Target, the Rap1a immunity protein domain-containing protein from Kiloniella: MKYCIALIFVFFCSKAFSTEINNGNELYHACNTEQEDCDRHIQAVYDTLEYRELICPPRSVTSKEVRDILVKKLSENPKTRHKPSIELLMGWLLKLFPCQ
Starting nanobody, numbered like the target in sequence along its chain: EVQLVESGGGLVQPGGSLRLSCTASGMIYIFNRWGWYRQAPGNQRELAATILVFGVANYADSVKGRFTISRDKNTVYLQMNSLKPEDTAVYYCHLENYDPEDDDADYWGQGTQVTVSS

Here is the predicted structure of the unmutated complex.
Amino acid sequence: MKYCIALIFVFFCSKAFSTEINNGNELYHACNTEQEDCDRHIQAVYDTLEYRELICPPRSVTSKEVRDILVKKLSENPKTRHKPSIELLMGWLLKLFPCQ
Amino acid sequence: EVQLVESGGGLVQPGGSLRLSCTASGMIYIFNRWGWYRQAPGNQRELAATILVFGVANYADSVKGRFTISRDKNTVYLQMNSLKPEDTAVYYCHLENYDPEDDDADYWGQGTQVTVSS
């Protein structure tokens, strides 16, 4: 939960504690409003899959390119966006970067 | 469309071992949960073991320490050691696909009989 107070104490930043991201709708919202939370969530899943050798991205692929692709997938798939965010990200990353 | 074919069932004495295999055809390489359910006569089908695409396994309490699930790209295995008469059941392969762009789908094999009897 994050609070910002105007003039330190007289500013209220309505940004509560970091947004909980559990489903694709929450992830999509974060990617449009709280880019740091978006990037952290995506990077955690990406790094886990890459470390476990479940995805094999080309060396030329950048973190920004991966994020842009995944955010585009979220925007294009409102029907499934209610599903767990980790499930969606793993599904797309496995398809995008197959090993072999 | 995914088809699952089990093999490896049979008759074995108590204390024996069997290894079940389930081969998937038509499988899409996506996030999934793969595993085995079993059904003894007169009982409901129950989970025996599952494994996720990244290798995390889950076991029913009744089989922990005796059964080991593993998978490769197109096949899931159940190594069953120290078999008991109460393990007698039809064992069903089950694959649950989590499609990020469509409804989830689940698939069942036809079942393979495991009989543990002296």

Every structure and every effect described here is computed, by comparing modelled complexes, and none is measured.

## Y29F/P100L

Problem: In the template's CDR1, Y29 only grazes the target's K95. In CDR3, P100 packs against the target's L88, G91 and W92, and its backbone hydrogen-bonds to T80. What happens when a candidate carries Y29F and P100L together?

Solution: The candidate is far inferior by the score, so the template stays. The model settles on no reliable placement, leaving no new contacts to read. One possible reason is that leucine, bulkier and more flexible than proline's compact ring, suits this spot less well, but the pair doesn't show which substitution matters.

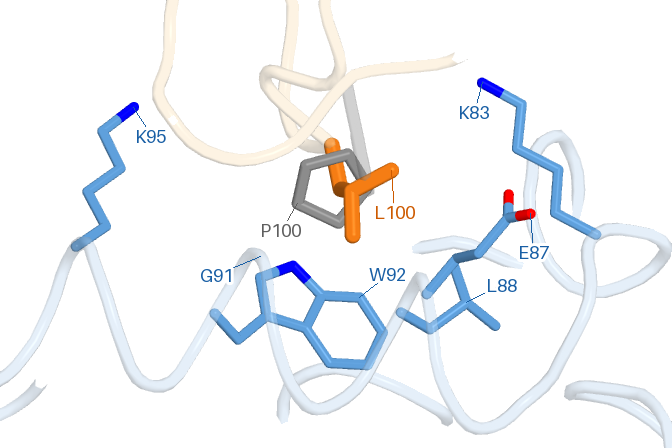
Close-up of P100L, with the old side chain in gray, the new one in orange and target residues including L88, G91 and W92 in blue. In every panel, a dashed line is a polar contact in that particular model; only those that persist from model to model count as bonds in the text.

## Y98P/D103N

Problem: Both positions are in CDR3. Y98 packs on the target's E87, while D103 lies near K79 and K83 with only slight contact. How does the template respond to Y98P and D103N?

Solution: Predicted binding is far weaker, and the template is kept. The candidate has no trustworthy pose. Asparagine lacks the negative charge that aspartate holds near two lysines, which may contribute, though the loss of the tyrosine ring could matter as much.

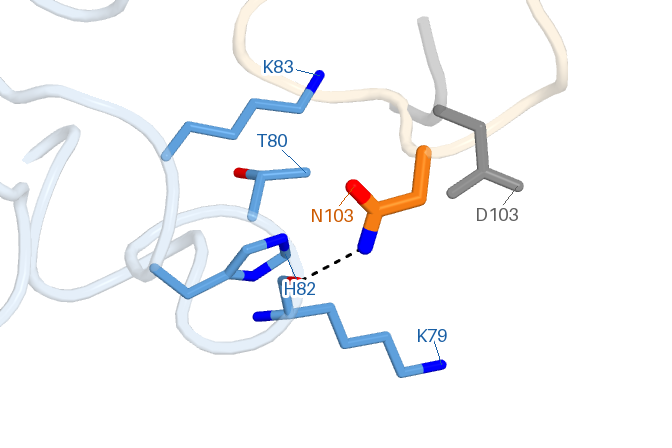
Close-up of D103N, with the target's K79, T80, H82 and K83.

## D103P

Problem: Now D103 changes alone. It makes little direct contact, sitting close to the target's K79 and K83. Can proline take its place?

Solution: By the score this candidate is far inferior, and the template is unchanged. Again the model offers no dependable pose. This time the effect belongs to position 103 itself. Proline, like asparagine, removes the negative charge beside the lysines, a plausible part of the cause; it also restricts the loop's backbone.

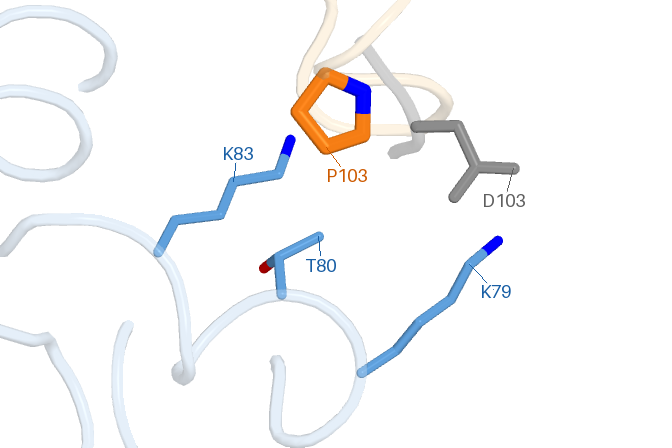
Close-up of D103P laid onto the earlier design's pose, with the target's K79, T80 and K83.

## Y29S/F54Q

Problem: Y29 in CDR1 brushes K95, and F54 in CDR2 packs on the target's R52 and M90. What if both aromatic rings give way to the small, polar side chains of Y29S and F54Q?

Solution: The candidate scores level with the template, which is retained. S29 has no steady contact with the target, and Q54 packs on L54 instead of R52 and M90. Meanwhile the binder's F31 gains packing on G91 and L94, which may offset what the two rings gave.

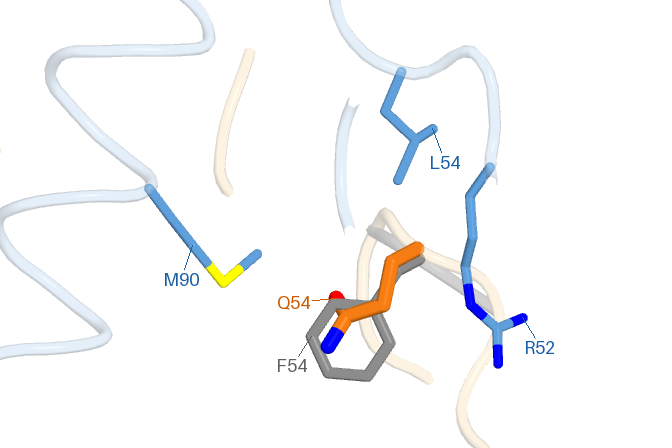
Close-up of F54Q, with the target's R52, L54 and M90.

## I30F/E101H

Problem: I30 in CDR1 lightly touches the target's L94. E101 in CDR3 is much busier: it forms a salt bridge with K73, packs on N77 and W92, and hydrogen-bonds with W92. What do I30F and E101H do together?

Solution: Predicted binding is far weaker and the template stands. No confident placement emerges. Histidine doesn't supply glutamate's negative charge opposite K73, a likely handicap, but I30F can't be ruled out as a contributor.

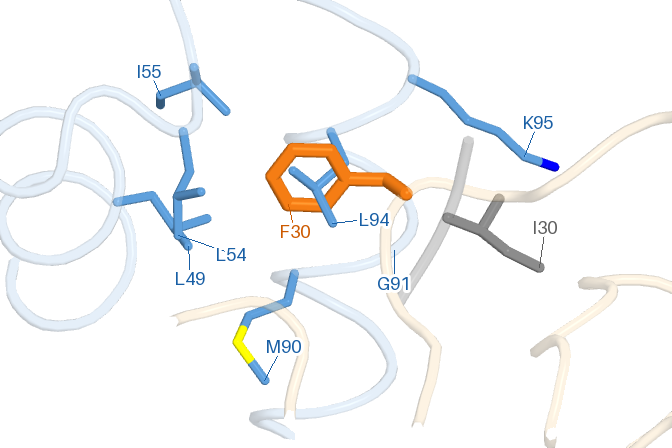
Close-up of I30F laid onto the earlier design's pose, with target residues including L49, L54, M90 and L94.

## F31L

Problem: F31 in CDR1 packs on the target's E87 and M90. Does this place need an aromatic ring, or will the smaller, still greasy side chain of F31L serve?

Solution: There is no real difference by the score, so the template keeps F31. L31 still packs on E87 and M90 and adds L94. The likely reading is that a hydrophobic side chain is enough here, whether or not it is aromatic.

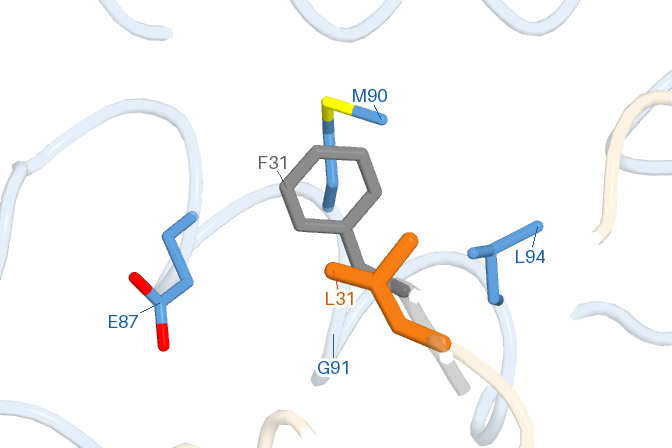
Close-up of F31L, with the target's E87, M90, G91 and L94.

## F54M/P100T

Problem: F54 packs on R52 and M90 from CDR2. P100 packs on L88, G91 and W92 from CDR3, with its backbone bonded to T80. Can the template absorb F54M and P100T at once?

Solution: It can't, on this prediction: the candidate is far inferior by the score and isn't carried forward. Its pose is too uncertain to give contacts. Threonine lacks proline's rigid ring, which may cost the loop its fit, but F54M changes at the same time and the two effects can't be separated.

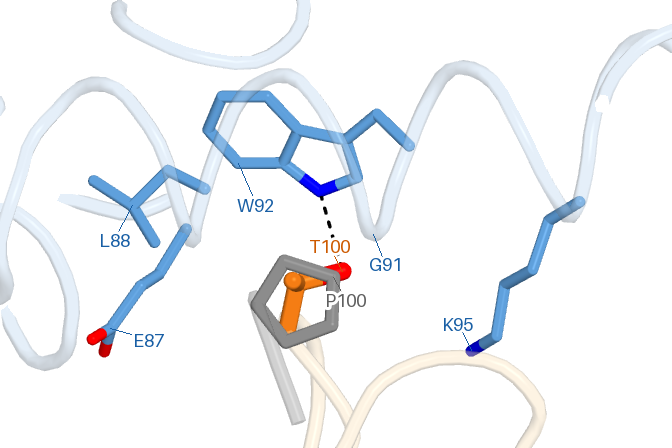
Close-up of P100T, with the target's E87, L88, G91, W92 and K95.

## D99H/E101I

Problem: In CDR3, D99 reaches K83 through a backbone hydrogen bond. E101 pairs with K73, packs on N77 and W92, and hydrogen-bonds with W92. What follows from D99H and E101I?

Solution: The template remains, because predicted binding is far weaker. The model finds no settled pose for the candidate. Isoleucine is greasy but uncharged, so it can't form the salt bridge with K73. That is a reasonable suspect, with the share due to D99H unknown.

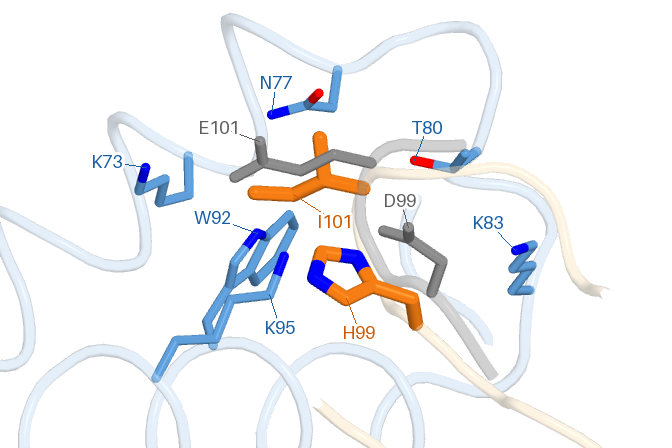
Close-up of D99H and E101I laid onto the earlier design's pose, with target residues including K73, K83 and W92.

## E101D/D104E

Problem: E101 has its salt bridge with K73 and its contacts with N77 and W92. D104, also in CDR3, forms a salt bridge with K83 while lying close to the like-charged E87. If both keep their charge and only length changes, as in E101D and D104E, does the interface hold?

Solution: The candidate is far inferior by the score, and the template is untouched. No reliable contacts can be read. Charge alone therefore seems insufficient: the shorter D101 may not reach as E101 does, or the longer E104 may fit poorly. The pair leaves this open.

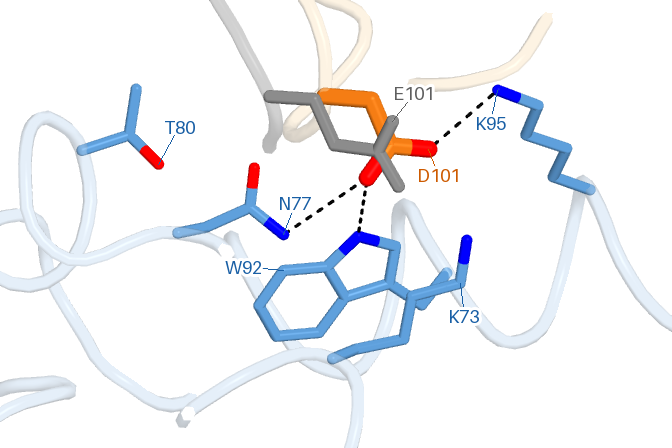
Close-up of E101D, with the target's K73, N77, T80, W92 and K95.

## P100L

Problem: P100 packs on L88, G91 and W92, and its backbone bonds to T80. What does P100L do without a second substitution?

Solution: Predicted binding is far weaker, and the template is kept. Once more no confident pose appears. The single change shows that P100L is damaging by itself in the model. Leucine is also hydrophobic, so greasiness isn't the whole requirement; proline's compact, rigid shape probably counts.

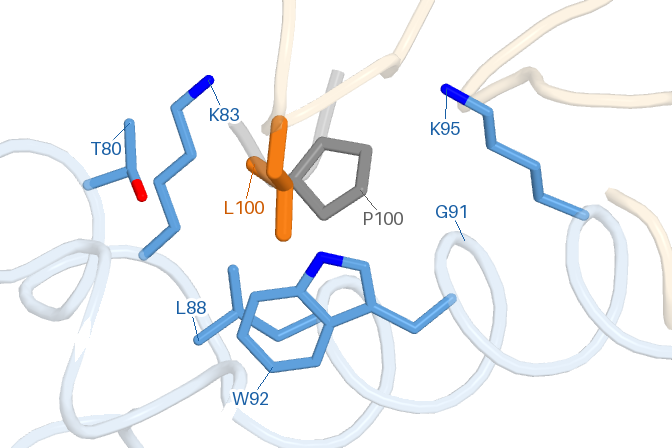
Close-up of P100L, with target residues including T80, L88, G91 and W92.

## I28T/V53I

Problem: I28 in CDR1 has no steady target contact, and V53 in CDR2 only skims L54 and L94. What do I28T and V53I bring?

Solution: The candidate is superior by the score and becomes the template, carrying T28 and I53 forward. T28 still has no steady contact, while I53 now packs on L54 and L94. Isoleucine's slightly larger hydrophobic side chain may fill this greasy patch better, though the gain belongs to the pair.

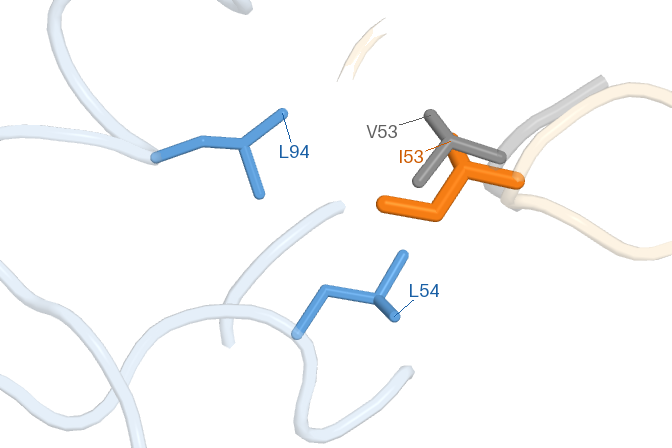
Close-up of V53I, with the target's L54 and L94.

## I30R/F54W

Problem: In the new template, I30 packs on L94, and F54 packs on L49, L54 and M90. How do I30R and F54W compare?

Solution: Predicted binding is stronger, so R30 and W54 join the template. R30's side chain hydrogen-bonds to the backbone of L94, and W54 packs on R52 and M90. The new polar bond may help, as may tryptophan's larger aromatic surface; neither substitution is tested alone.

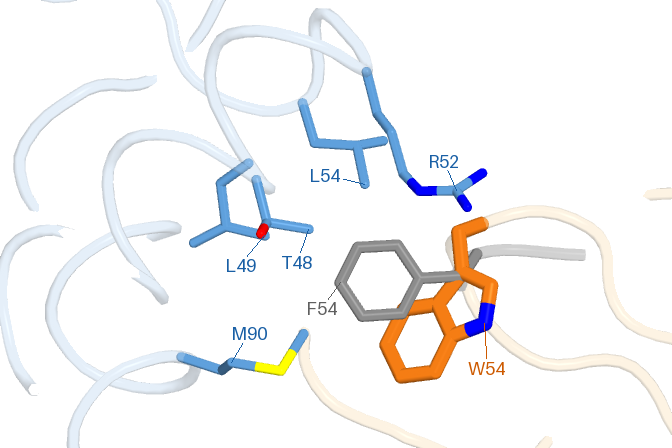
Close-up of F54W, with the target's T48, L49, R52, L54 and M90.

## L52D

Problem: L52 in CDR2 has no steady contact with the target. Can L52D matter at a position that doesn't touch the other chain?

Solution: It does in the model: the candidate is superior by the score, and D52 is carried forward. D52 makes no steady contact either, but nearby W54 gains packing on T48, L49 and L54. The benefit therefore looks indirect, and the contacts don't show how it arises.

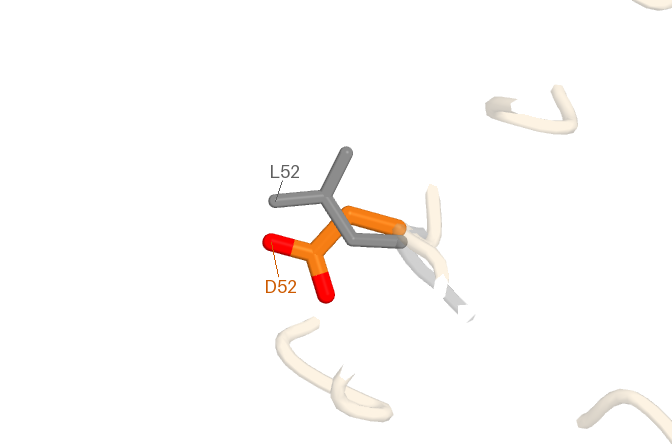
Close-up of L52D, where no target residue is close enough to be drawn.

## W54L/D99E

Problem: W54 now packs on T48, L49, R52, L54 and M90, with a backbone hydrogen bond to R52. D99 holds K83 through its backbone. What becomes of this with W54L and D99E?

Solution: The candidate is far inferior by the score, leaving the template as it was. L54 keeps the backbone bond and the packing on R52 and M90, but loses T48, L49 and the target's own L54. E99 keeps its bond to K83 and adds a salt bridge with K95. Leucine's smaller surface may explain part of the loss; the added salt bridge evidently doesn't make up for it.

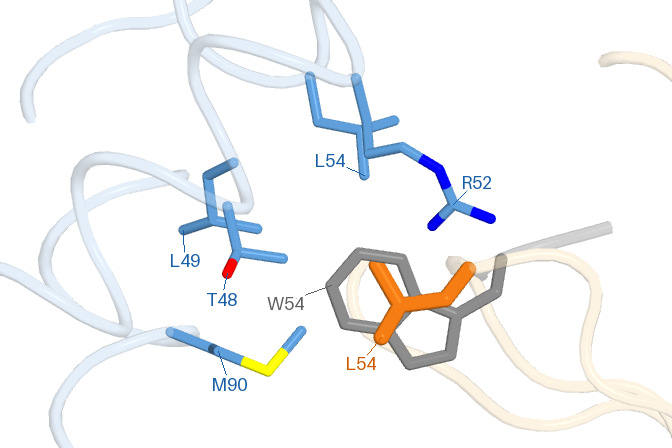
Close-up of W54L, with the target's T48, L49, R52, L54 and M90.

## F31N/P100M

Problem: F31 packs on E87 and M90. P100 packs on L88, G91 and W92, with its backbone bonded to T80. Can F31N and P100M replace them?

Solution: Predicted binding is far weaker, and the template stays. The binder shifts on the target. N31 merely skims L94, while M100 packs on K83, E87, L88 and W92 and its backbone bonds to W92 rather than T80. Polar asparagine is a poor substitute for a greasy side chain, a likely factor alongside the loss of proline.

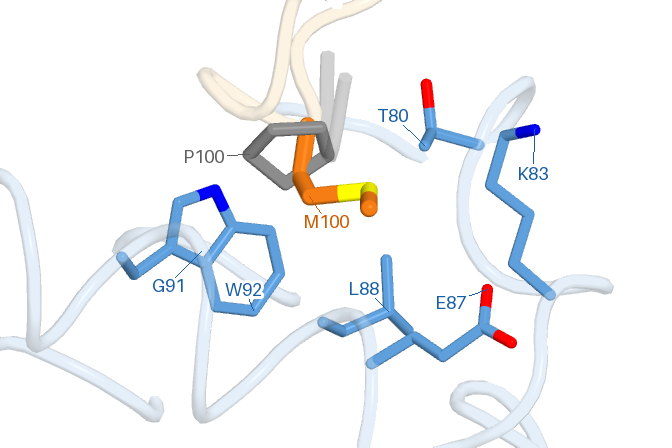
Close-up of P100M, with target residues including T80, L88, G91 and W92.

## Y29D

Problem: Y29 now packs on K95, as does neighbouring T28. Would the negative charge of Y29D suit that lysine better?

Solution: No, according to the model: the candidate is far inferior by the score, and the template is kept. D29 has no steady target contact, and T28 loses its packing on K95. D99 gains a salt bridge with K95 instead. The lost packing may contribute, but the contacts don't account for so large a drop.

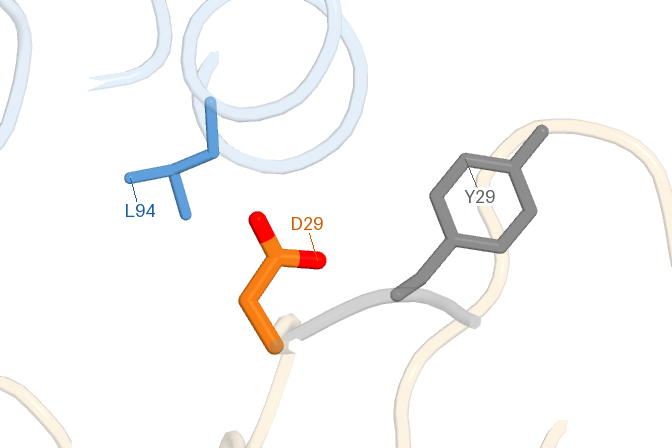
Close-up of Y29D with the old binder laid onto the new pose, and the target's L94.

## The best design

The overall best is the template with I28T, I30R, L52D, V53I and F54W, far superior to the starting design by the score: EVQLVESGGGLVQPGGSLRLSCTASGMTYRFNRWGWYRQAPGNQRELAATIDIWGVANYADSVKGRFTISRDKNTVYLQMNSLKPEDTAVYYCHLENYDPEDDDADYWGQGTQVTVSS

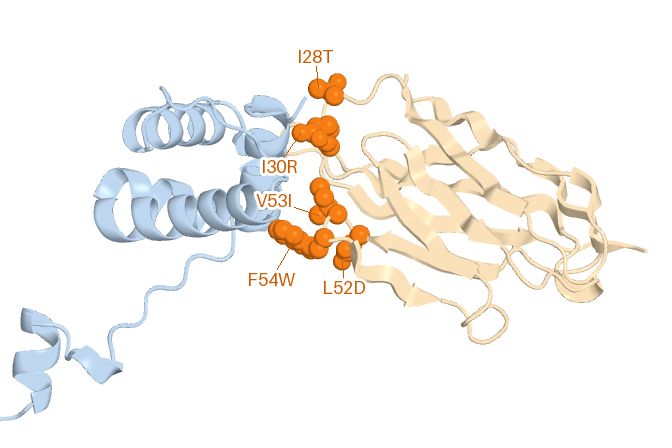
The whole final complex, with the target in pale blue, the binder in pale orange and the side chains that differ from the start as orange spheres.

## What this target wants from a binder

Which features do the predictions favor? In CDR3, they favor acidic side chains facing the target's lysines. E101 pairs with K73, D102 with K79 and D104 with K83. Changes at E101 fare badly even when the charge is kept, though always beside another substitution; D102 is never varied. D103 touches little, yet replacing it with proline alone is costly. P100 is best left as proline: leucine fails alone, and threonine and methionine fail in pairs.

CDR1 and CDR2 meet a greasier surface around L49, L54, M90 and L94. Position 31 accepts phenylalanine or leucine, while asparagine appears only in a failing pair. Isoleucine at 53 and a broad aromatic at 54 look favorable, as does arginine at 30, but each gain comes from a pair. Position 52 favors aspartate over leucine without touching the target. At 29, aspartate is best avoided, even with K95 nearby.